Side-chain swaps in a nanobody against a DUF4325 domain-containing protein

A loop proline, with its rigid nonpolar ring, was the most distinctive residue of this site on a DUF4325 domain-containing protein from Methylobacteriaceae. Before it in the chain came a strand and a short helix, and after it came a longer helix with a largely hydrophobic face.

The target sequence: MVIRIIDIVPGADTGTQGNIVYLCLKKLLETNHVVIVSFEDIETATSSFVNAAFVQLLDVLSFLEFKDRIKVTKSGKQINDMIKTRMLQESSKIAA

The starting nanobody (VHH): EVQLVESGGGLVQAGGSLRLSCVASGISLGPGGNAWYRQPPGNERDWVATIFRTLSFSADSVKGRFTVSRDNAKNTLYLQMNSLEPEDTATYYCWDNGNKIWGQGTLVTVSS

Backbone model:
Amino acid sequence: MVIRIIDIVPGADTGTQGNIVYLCLKKLLETNHVVIVSFEDIETATSSFVNAAFVQLLDVLSFLEFKDRIKVTKSGKQINDMIKTRMLQESSKIAA
Amino acid sequence: EVQLVESGGGLVQAGGSLRLSCVASGISLGPGGNAWYRQPPGNERDWVATIFRTLSFSADSVKGRFTVSRDNAKNTLYLQMNSLEPEDTATYYCWDNGNKIWGQGTLVTVSS
């Protein structure tokens, strides 16, 4: 299953936008083992967006499950770095 | 001309129901996400509910009370609002994410 964030919300700028994406991903994961999430036409993402959209998934997935089941595509360096940093920070807290 | 026109707002007592409609002209609703937002008096515009493909989602504050739906044949987005509370008082806006356009809004007032 492939989705583009820009098809669901106007951008990756706010926590509300992230929460909408999170709810979409949660539902898609019920029927799809892998969900491919495309940042096509999105240049940057805020920490608020990433926390709501991706970090929140750690409430229902382990970090290993997240890496296996969520694949990010068409994302620039800023977006990749933001996701990596936030996910690693939060996964280390939960694993404790 | 491309536009979204909301209707169905009005004054309703707490516990009541309303159904909002949003008719699109000049575009087709549907391949992208469509959503309802609301702006309470003196506050920011808040997300209410989104429909994307066959999936629908809503904010926690309205979950179980509000249902978003879309009729592609009528090019219309709906919001069914049940068990209305005074805190639901706001101007409700239709949003089409594919074309990045807002409607002009319809006022909903819920009295206690």

All structures and binding outcomes here were computed predictions, and none was measured. Residues were numbered sequentially along each chain, without an antibody numbering scheme.

In the starting model, the binder covered the longer helix with its framework and CDR2, the second of its three binding loops. Framework Trp47 lay against target Thr16, Ile20 and Leu23. In CDR2, Thr50 met target Ile20, Leu55 met target Lys27 and Leu28, and Phe57 rested on target Leu23, Cys24 and Lys27. Binder Phe52 spanned the two helices, touching target Asp7, Ile8 and Cys24, while Trp95 in CDR3 leaned on the proline, target Pro10. Hydrogen bonds ran to the target's backbone from binder Gly33 (to Asp7), Arg53 (to Val2) and Asn97 (to Ile6 and Asp7). Each variant made one swap in the binder and was compared with the running best, initially this design.

1. F57R put arginine in place of a CDR2 phenylalanine, and predicted affinity was far lower. The ring had covered target Leu23, Cys24 and Lys27, whereas the arginine variant could not be placed reliably on the target. A positive charge was probably a poor match for a nonpolar patch bordered by a lysine. The starting design remained the running best.

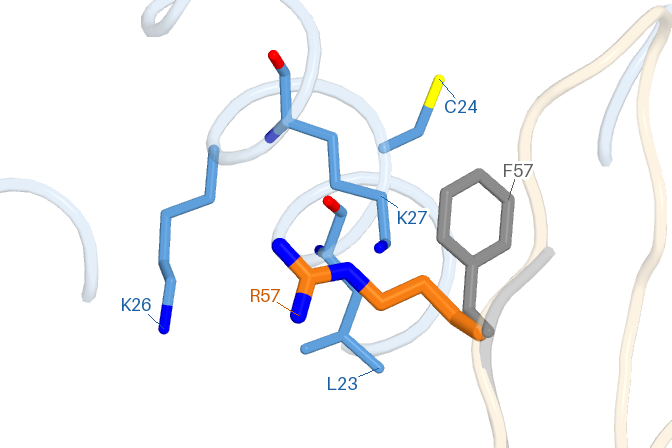
F57R laid onto the earlier design's pose, with the old side chain in gray, the new one in orange, and target Leu23, Cys24, Lys26 and Lys27 in blue. Dashes in these pictures mark polar contacts in a single prediction; only those that persist from model to model count as bonds in the text.

2. R53T, also in CDR2, ranked lower than the running best. Arginine had donated a hydrogen bond to the backbone of target Val2, and threonine made no consistent contact. The swap removed length, positive charge and that bond together, so this variant alone could not show which mattered. Arg53 stayed.

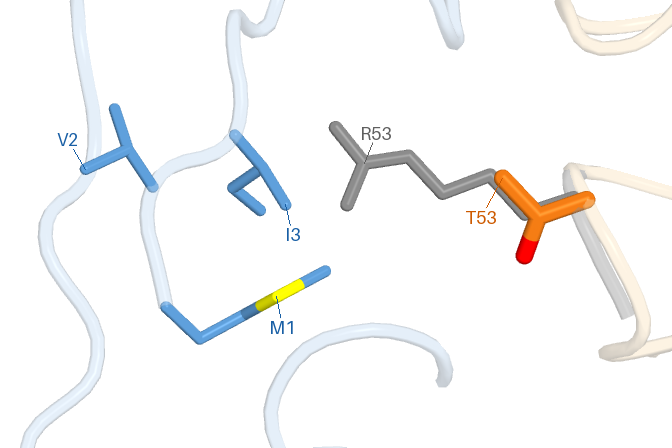
R53T beside target Met1, Val2 and Ile3.

3. With W95N in CDR3, predicted binding was reduced. Tryptophan had rested against target Pro10, but asparagine found no lasting contact. A broad aromatic face is a common partner for a proline ring, and a small polar amide presumably could not replace that surface. Trp95 was kept.

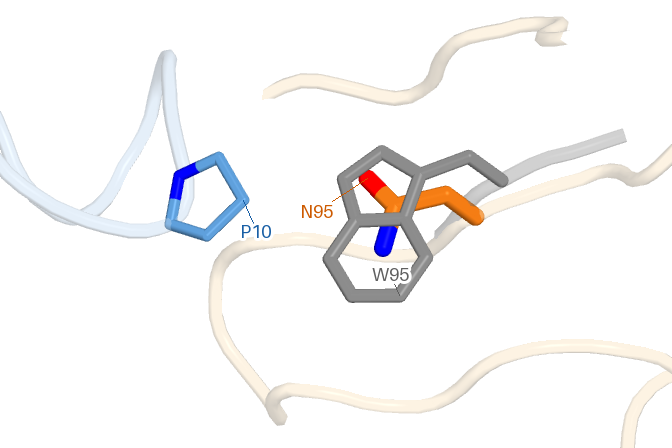
W95N next to target Pro10.

4. K100R exchanged one basic CDR3 residue for another and was predicted to boost binding. Lysine had only grazed target Ile6, Val9 and Pro10. Arginine settled against Pro10 and hydrogen-bonded to its backbone. Since the charge was the same, the gain likely came from the flat guanidinium group, which can both lie against a neighbor and donate hydrogen bonds to a carbonyl oxygen. This variant became the running best.

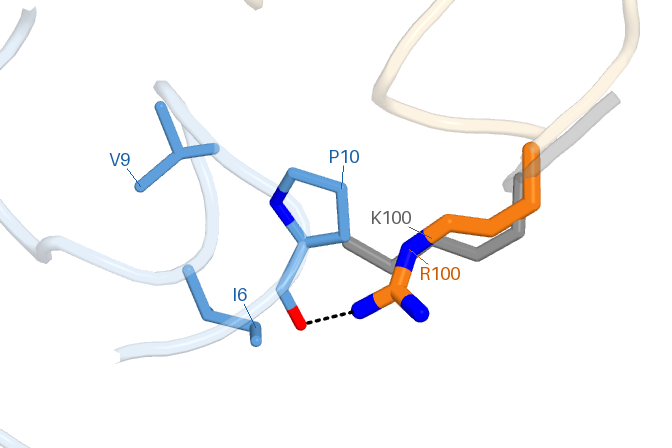
K100R with target Ile6, Val9 and Pro10.

5. N97Y brought an aromatic ring into CDR3, and the variant ranked far lower. Asparagine had bonded to the backbone of target Ile6 and Asp7 while touching Val9. Tyrosine spread along target Asp7 through Pro10 and bonded to the backbone of Ile8 instead. Meanwhile, binder Phe52 lost target Ile8, and binder Arg100 lost both its bond and its packing with Pro10. The ring seemed to have made its contacts at its neighbors' expense, and the swap was dropped.

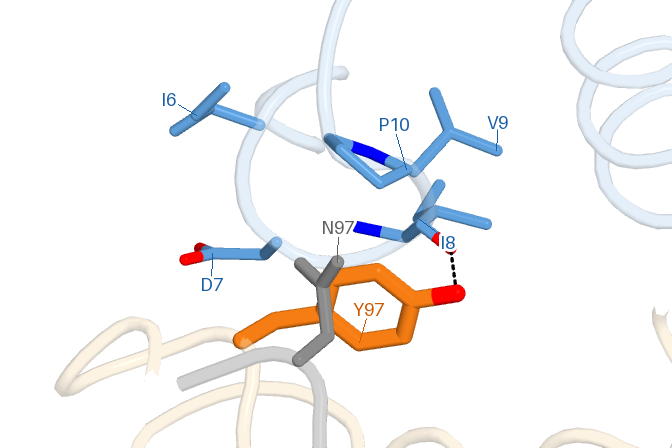
N97Y along target Ile6, Asp7, Ile8, Val9 and Pro10.

6. After N34T in CDR1, predicted binding was essentially unchanged. Neither asparagine nor threonine engaged the target consistently. Contact between binder Trp95 and target Pro10, which had faded in the running best, reappeared without a clear benefit. The swap was not carried forward.

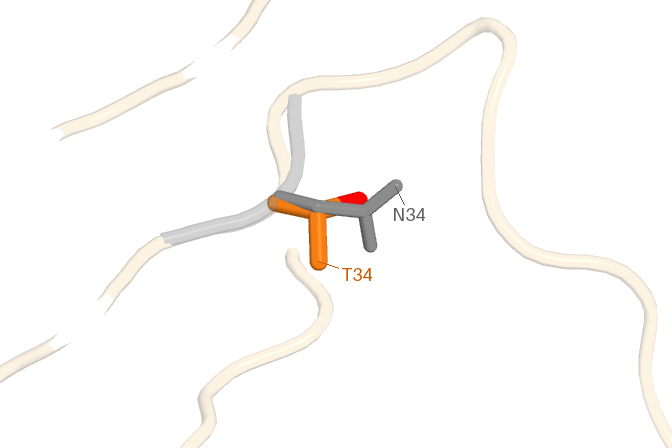
N34T, with no target residue close enough to be drawn.

7. F57G removed a CDR2 side chain altogether and was predicted to diminish binding sharply. In the running best, phenylalanine touched target Ile20 as well as Leu23, Cys24 and Lys27. With glycine, no dependable arrangement of the complex emerged. Glycine probably left that patch uncovered and may also have loosened the loop. The running best stood.

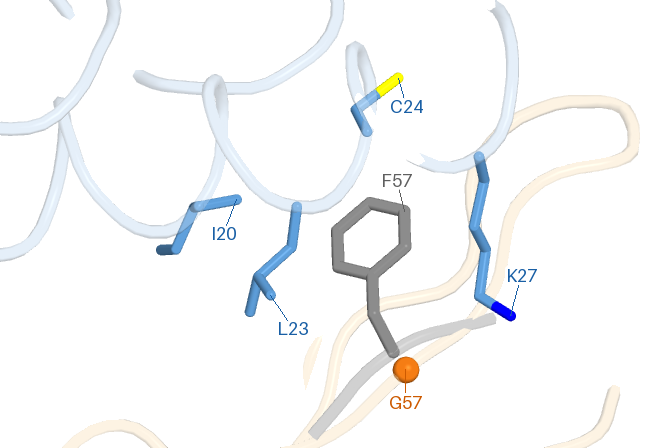
F57G laid onto the earlier design's pose, near target Ile20, Leu23, Cys24 and Lys27.

8. F57M placed methionine at the same position, and predicted affinity was higher. Methionine kept the contacts with target Leu23, Cys24 and Lys27 but gave up Ile20, and binder Trp95 regained target Pro10. Taken with the arginine and glycine variants, this suggested that the position needed nonpolar bulk, though not necessarily a ring. A flexible thioether chain may have followed the helix surface more comfortably. Met57 joined Arg100 in the running best.

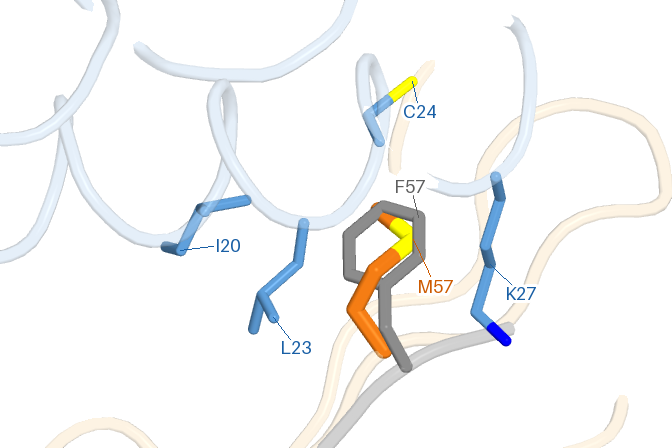
F57M against target Ile20, Leu23, Cys24 and Lys27.

9. With N97V in CDR3, predicted binding was greatly reduced. Asparagine by now bonded to the backbone of target Ile6, Asp7 and Val9, whereas valine merely pressed against Asp7 and Ile8. Binder Phe52 picked up target Ile3, but binder Thr50 and Arg100 lost their packing on Ile20 and Pro10, respectively. Valine's side chain cannot form hydrogen bonds, which likely made it a poor partner for exposed backbone. Asn97 stayed.

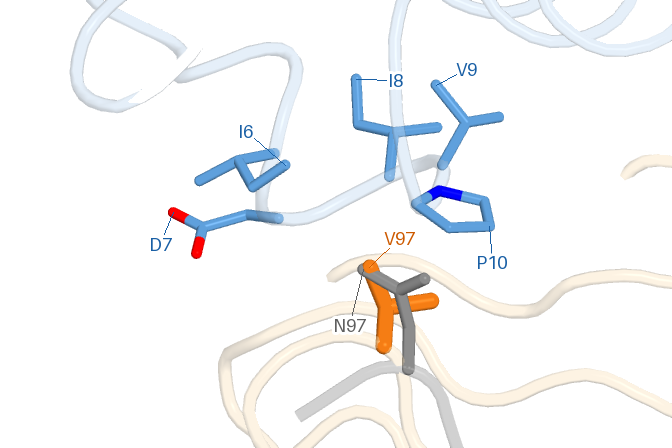
N97V beside the target stretch from Ile6 to Pro10.

10. P31K, a CDR1 swap, ranked about level with the running best. Neither residue held a steady contact with the target, which probably explained why trading a rigid proline for a flexible, charged lysine mattered so little. Pro31 was retained.

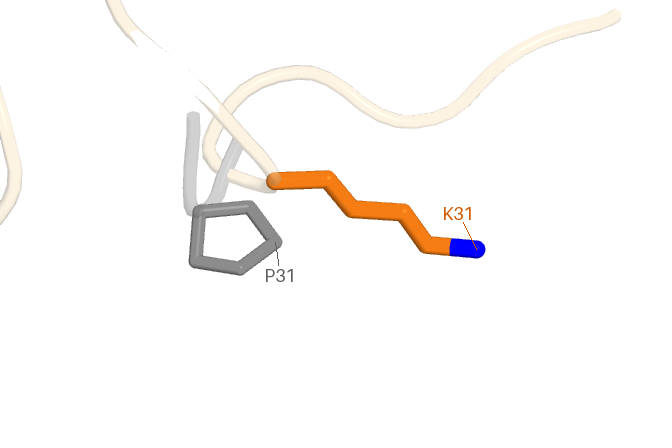
P31K, with no target residue within drawing distance.

11. F52P introduced proline into CDR2, and predicted affinity was much lower. Phenylalanine had linked target Asp7 and Ile8 on one helix with Cys24 on the other, and the proline variant yielded no trustworthy placement. Proline has much less reach and also constrains the backbone, so lost packing, a distorted loop or both could have been responsible. The swap was discarded.

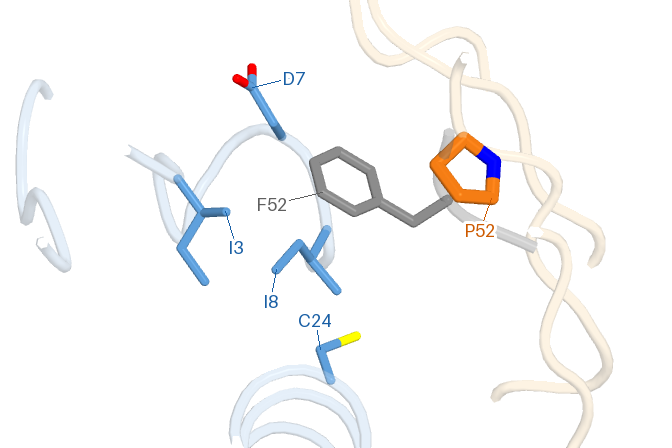
F52P with target Ile3, Asp7, Ile8 and Cys24.

12. R100I in CDR3 ranked far below the running best. Arginine had both touched target Pro10 and bonded to its backbone, while with isoleucine the binder's position on the target became uncertain. A short, branched hydrocarbon offers neither the reach nor a hydrogen-bond donor. Together with the earlier lysine, it pointed to a preference for arginine's long chain and polar tip, and Arg100 remained.

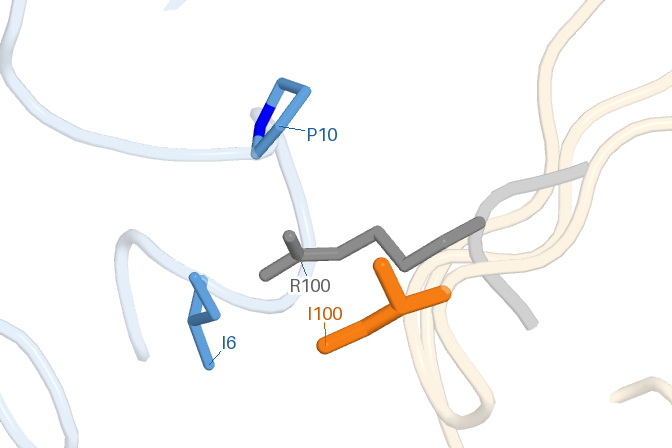
R100I near target Ile6 and Pro10.

13. F52Y added a hydroxyl to the CDR2 ring and left predicted binding about the same. Tyrosine touched target Asp7, Ile8 and Cys24, just as phenylalanine had. The shared six-membered ring apparently did the work, and the hydroxyl formed no new bond to the target. The running best kept Phe52.

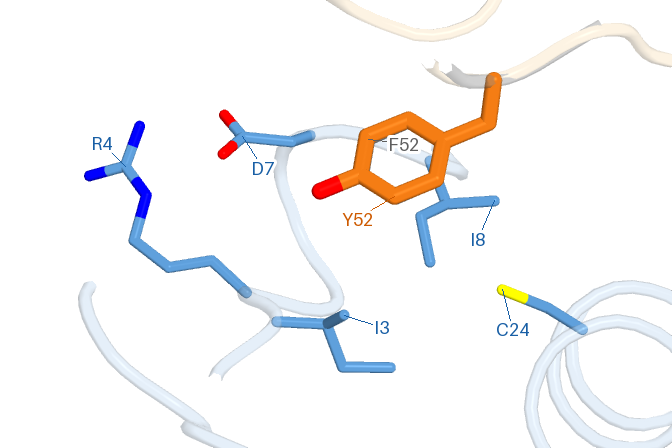
F52Y among target Ile3, Arg4, Asp7, Ile8 and Cys24.

14. F52W enlarged that ring and was predicted to diminish binding greatly. Tryptophan kept target Ile8 and Cys24, left Asp7, and reached Ile3 and Leu28. Elsewhere, binder Thr50 came away from target Ile20, and binder Arg53 lost its bond to Val2. The indole was probably too large to fit without shifting the rest of CDR2, so its wider reach did not help. Phe52 again stayed.

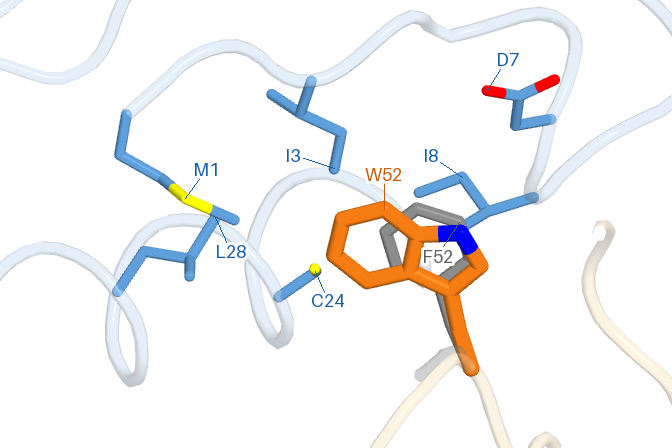
F52W surrounded by target Met1, Ile3, Asp7, Ile8, Cys24 and Leu28.

15. For N97E in CDR3, predicted affinity was far lower. Glutamate lay along target Asp7 through Pro10 but made none of asparagine's backbone bonds, and binder Thr50 lost target Ile20. A carboxylate cannot donate hydrogen bonds to carbonyls, and its charge may have been unwelcome beside target Asp7. Tyrosine, valine and glutamate had all lost the bonds to Ile6 and Asp7, suggesting that asparagine's small amide was what suited this spot. It was kept.

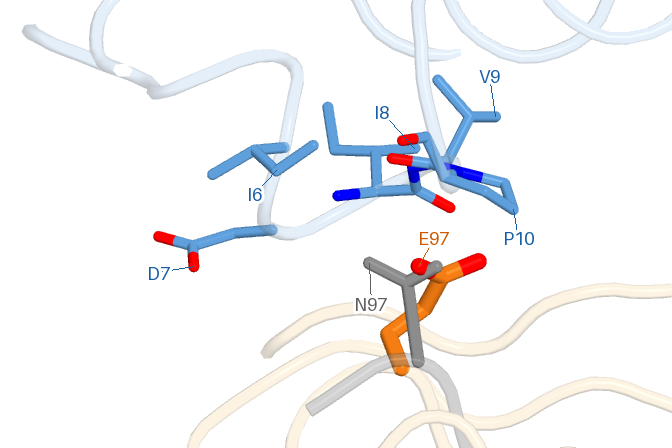
N97E alongside target Ile6, Asp7, Ile8, Val9 and Pro10.

16. R53K in CDR2 ranked about the same as the running best. Lysine lost the hydrogen bond to target Val2 and had no stable contact of its own. Threonine had lost the same bond and ranked lower, so the contacts did not explain the difference. Length or positive charge may have counted for more than the bond itself. Arg53 was left in place.

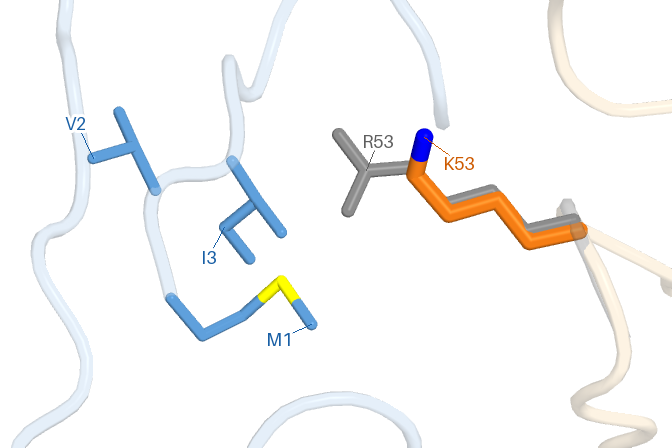
R53K near target Met1, Val2 and Ile3.

17. With W95Q in CDR3, predicted binding was strongly reduced. Glutamine only brushed target Pro10, where tryptophan had made solid contact. Binder Arg100 also lost its bond to the Pro10 backbone, although binder Phe52 gained target Ile3. As with asparagine, an amide seemed a poor substitute for the aromatic surface, which may also have helped to position Arg100. The running best did not change.

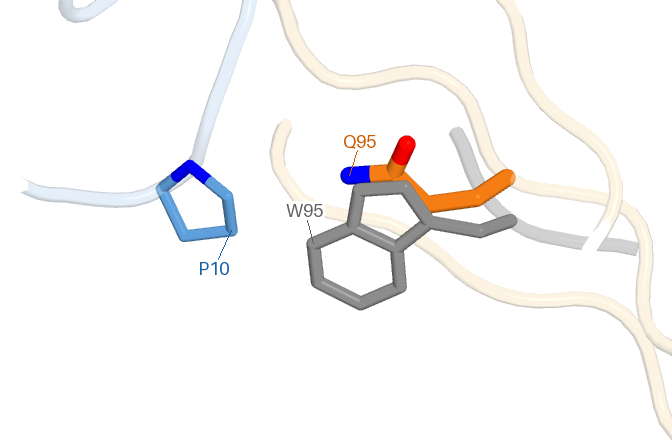
W95Q beside target Pro10.

18. P31S put serine into CDR1, and predicted affinity was roughly unchanged. Like proline and lysine, serine had no regular contact with the target. Binder Asn97 gained a contact with target Ile8, to no evident effect, and the swap was not adopted.

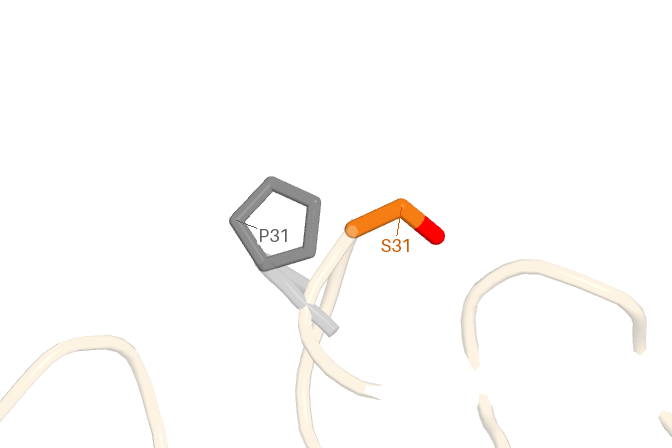
P31S, with no target residue near enough to show.

19. G33S gave a CDR1 glycine a small polar side chain, and predicted binding was improved. Serine preserved glycine's backbone-to-backbone hydrogen bond with target Asp7, and it also touched Ile8 and bonded to that residue's backbone. It was apparently small enough to add contacts without displacing the existing bond. This variant became the running best.

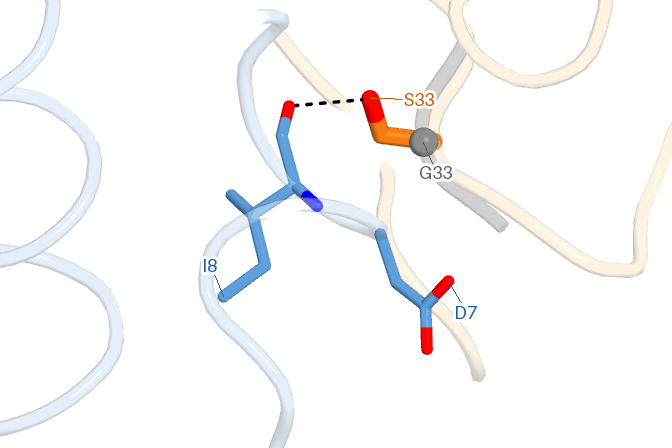
G33S with target Asp7 and Ile8.

The best design overall carried G33S, F57M and K100R, and it ranked far higher than the start, with a confidently predicted interface.

Its sequence: EVQLVESGGGLVQAGGSLRLSCVASGISLGPGSNAWYRQPPGNERDWVATIFRTLSMSADSVKGRFTVSRDNAKNTLYLQMNSLEPEDTATYYCWDNGNRIWGQGTLVTVSS

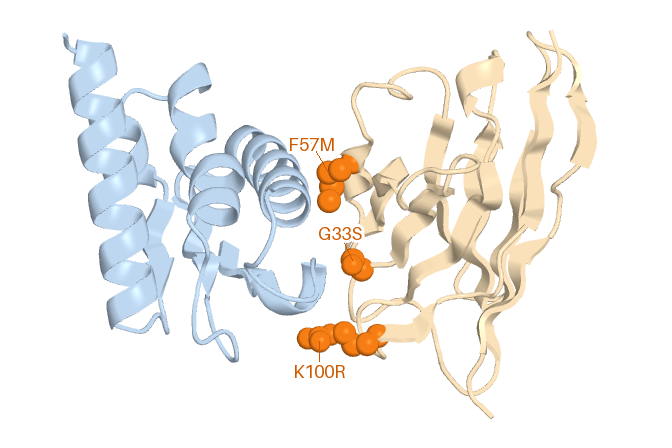
The whole final complex, with the target in pale blue, the binder in pale orange, and the side chains changed by G33S, F57M and K100R as orange spheres.

Along target Ile6 to Pro10, the predictions favored side chains able to hydrogen-bond to the backbone: serine at binder position 33, asparagine at 97 and arginine at 100. They also favored a broad aromatic at 95 against the ring of target Pro10. On the longer helix, they favored nonpolar bulk at binder position 57, with methionine ahead of phenylalanine, and between the helices a phenylalanine or tyrosine at 52. A long basic residue suited position 53. Binder Trp47, Thr50 and Leu55 completed the modelled interface but were never varied, while positions 31 and 34 were indifferent to the swaps tried.

The predictions disfavored arginine or glycine at 57, proline or tryptophan at 52, threonine at 53, amides at 95, isoleucine at 100 and every replacement tried for Asn97. The larger rings at 52 and 97 touched more of the target yet ranked far lower, so the favored side chain was one that fitted its own patch while leaving its neighbors' hydrogen bonds intact.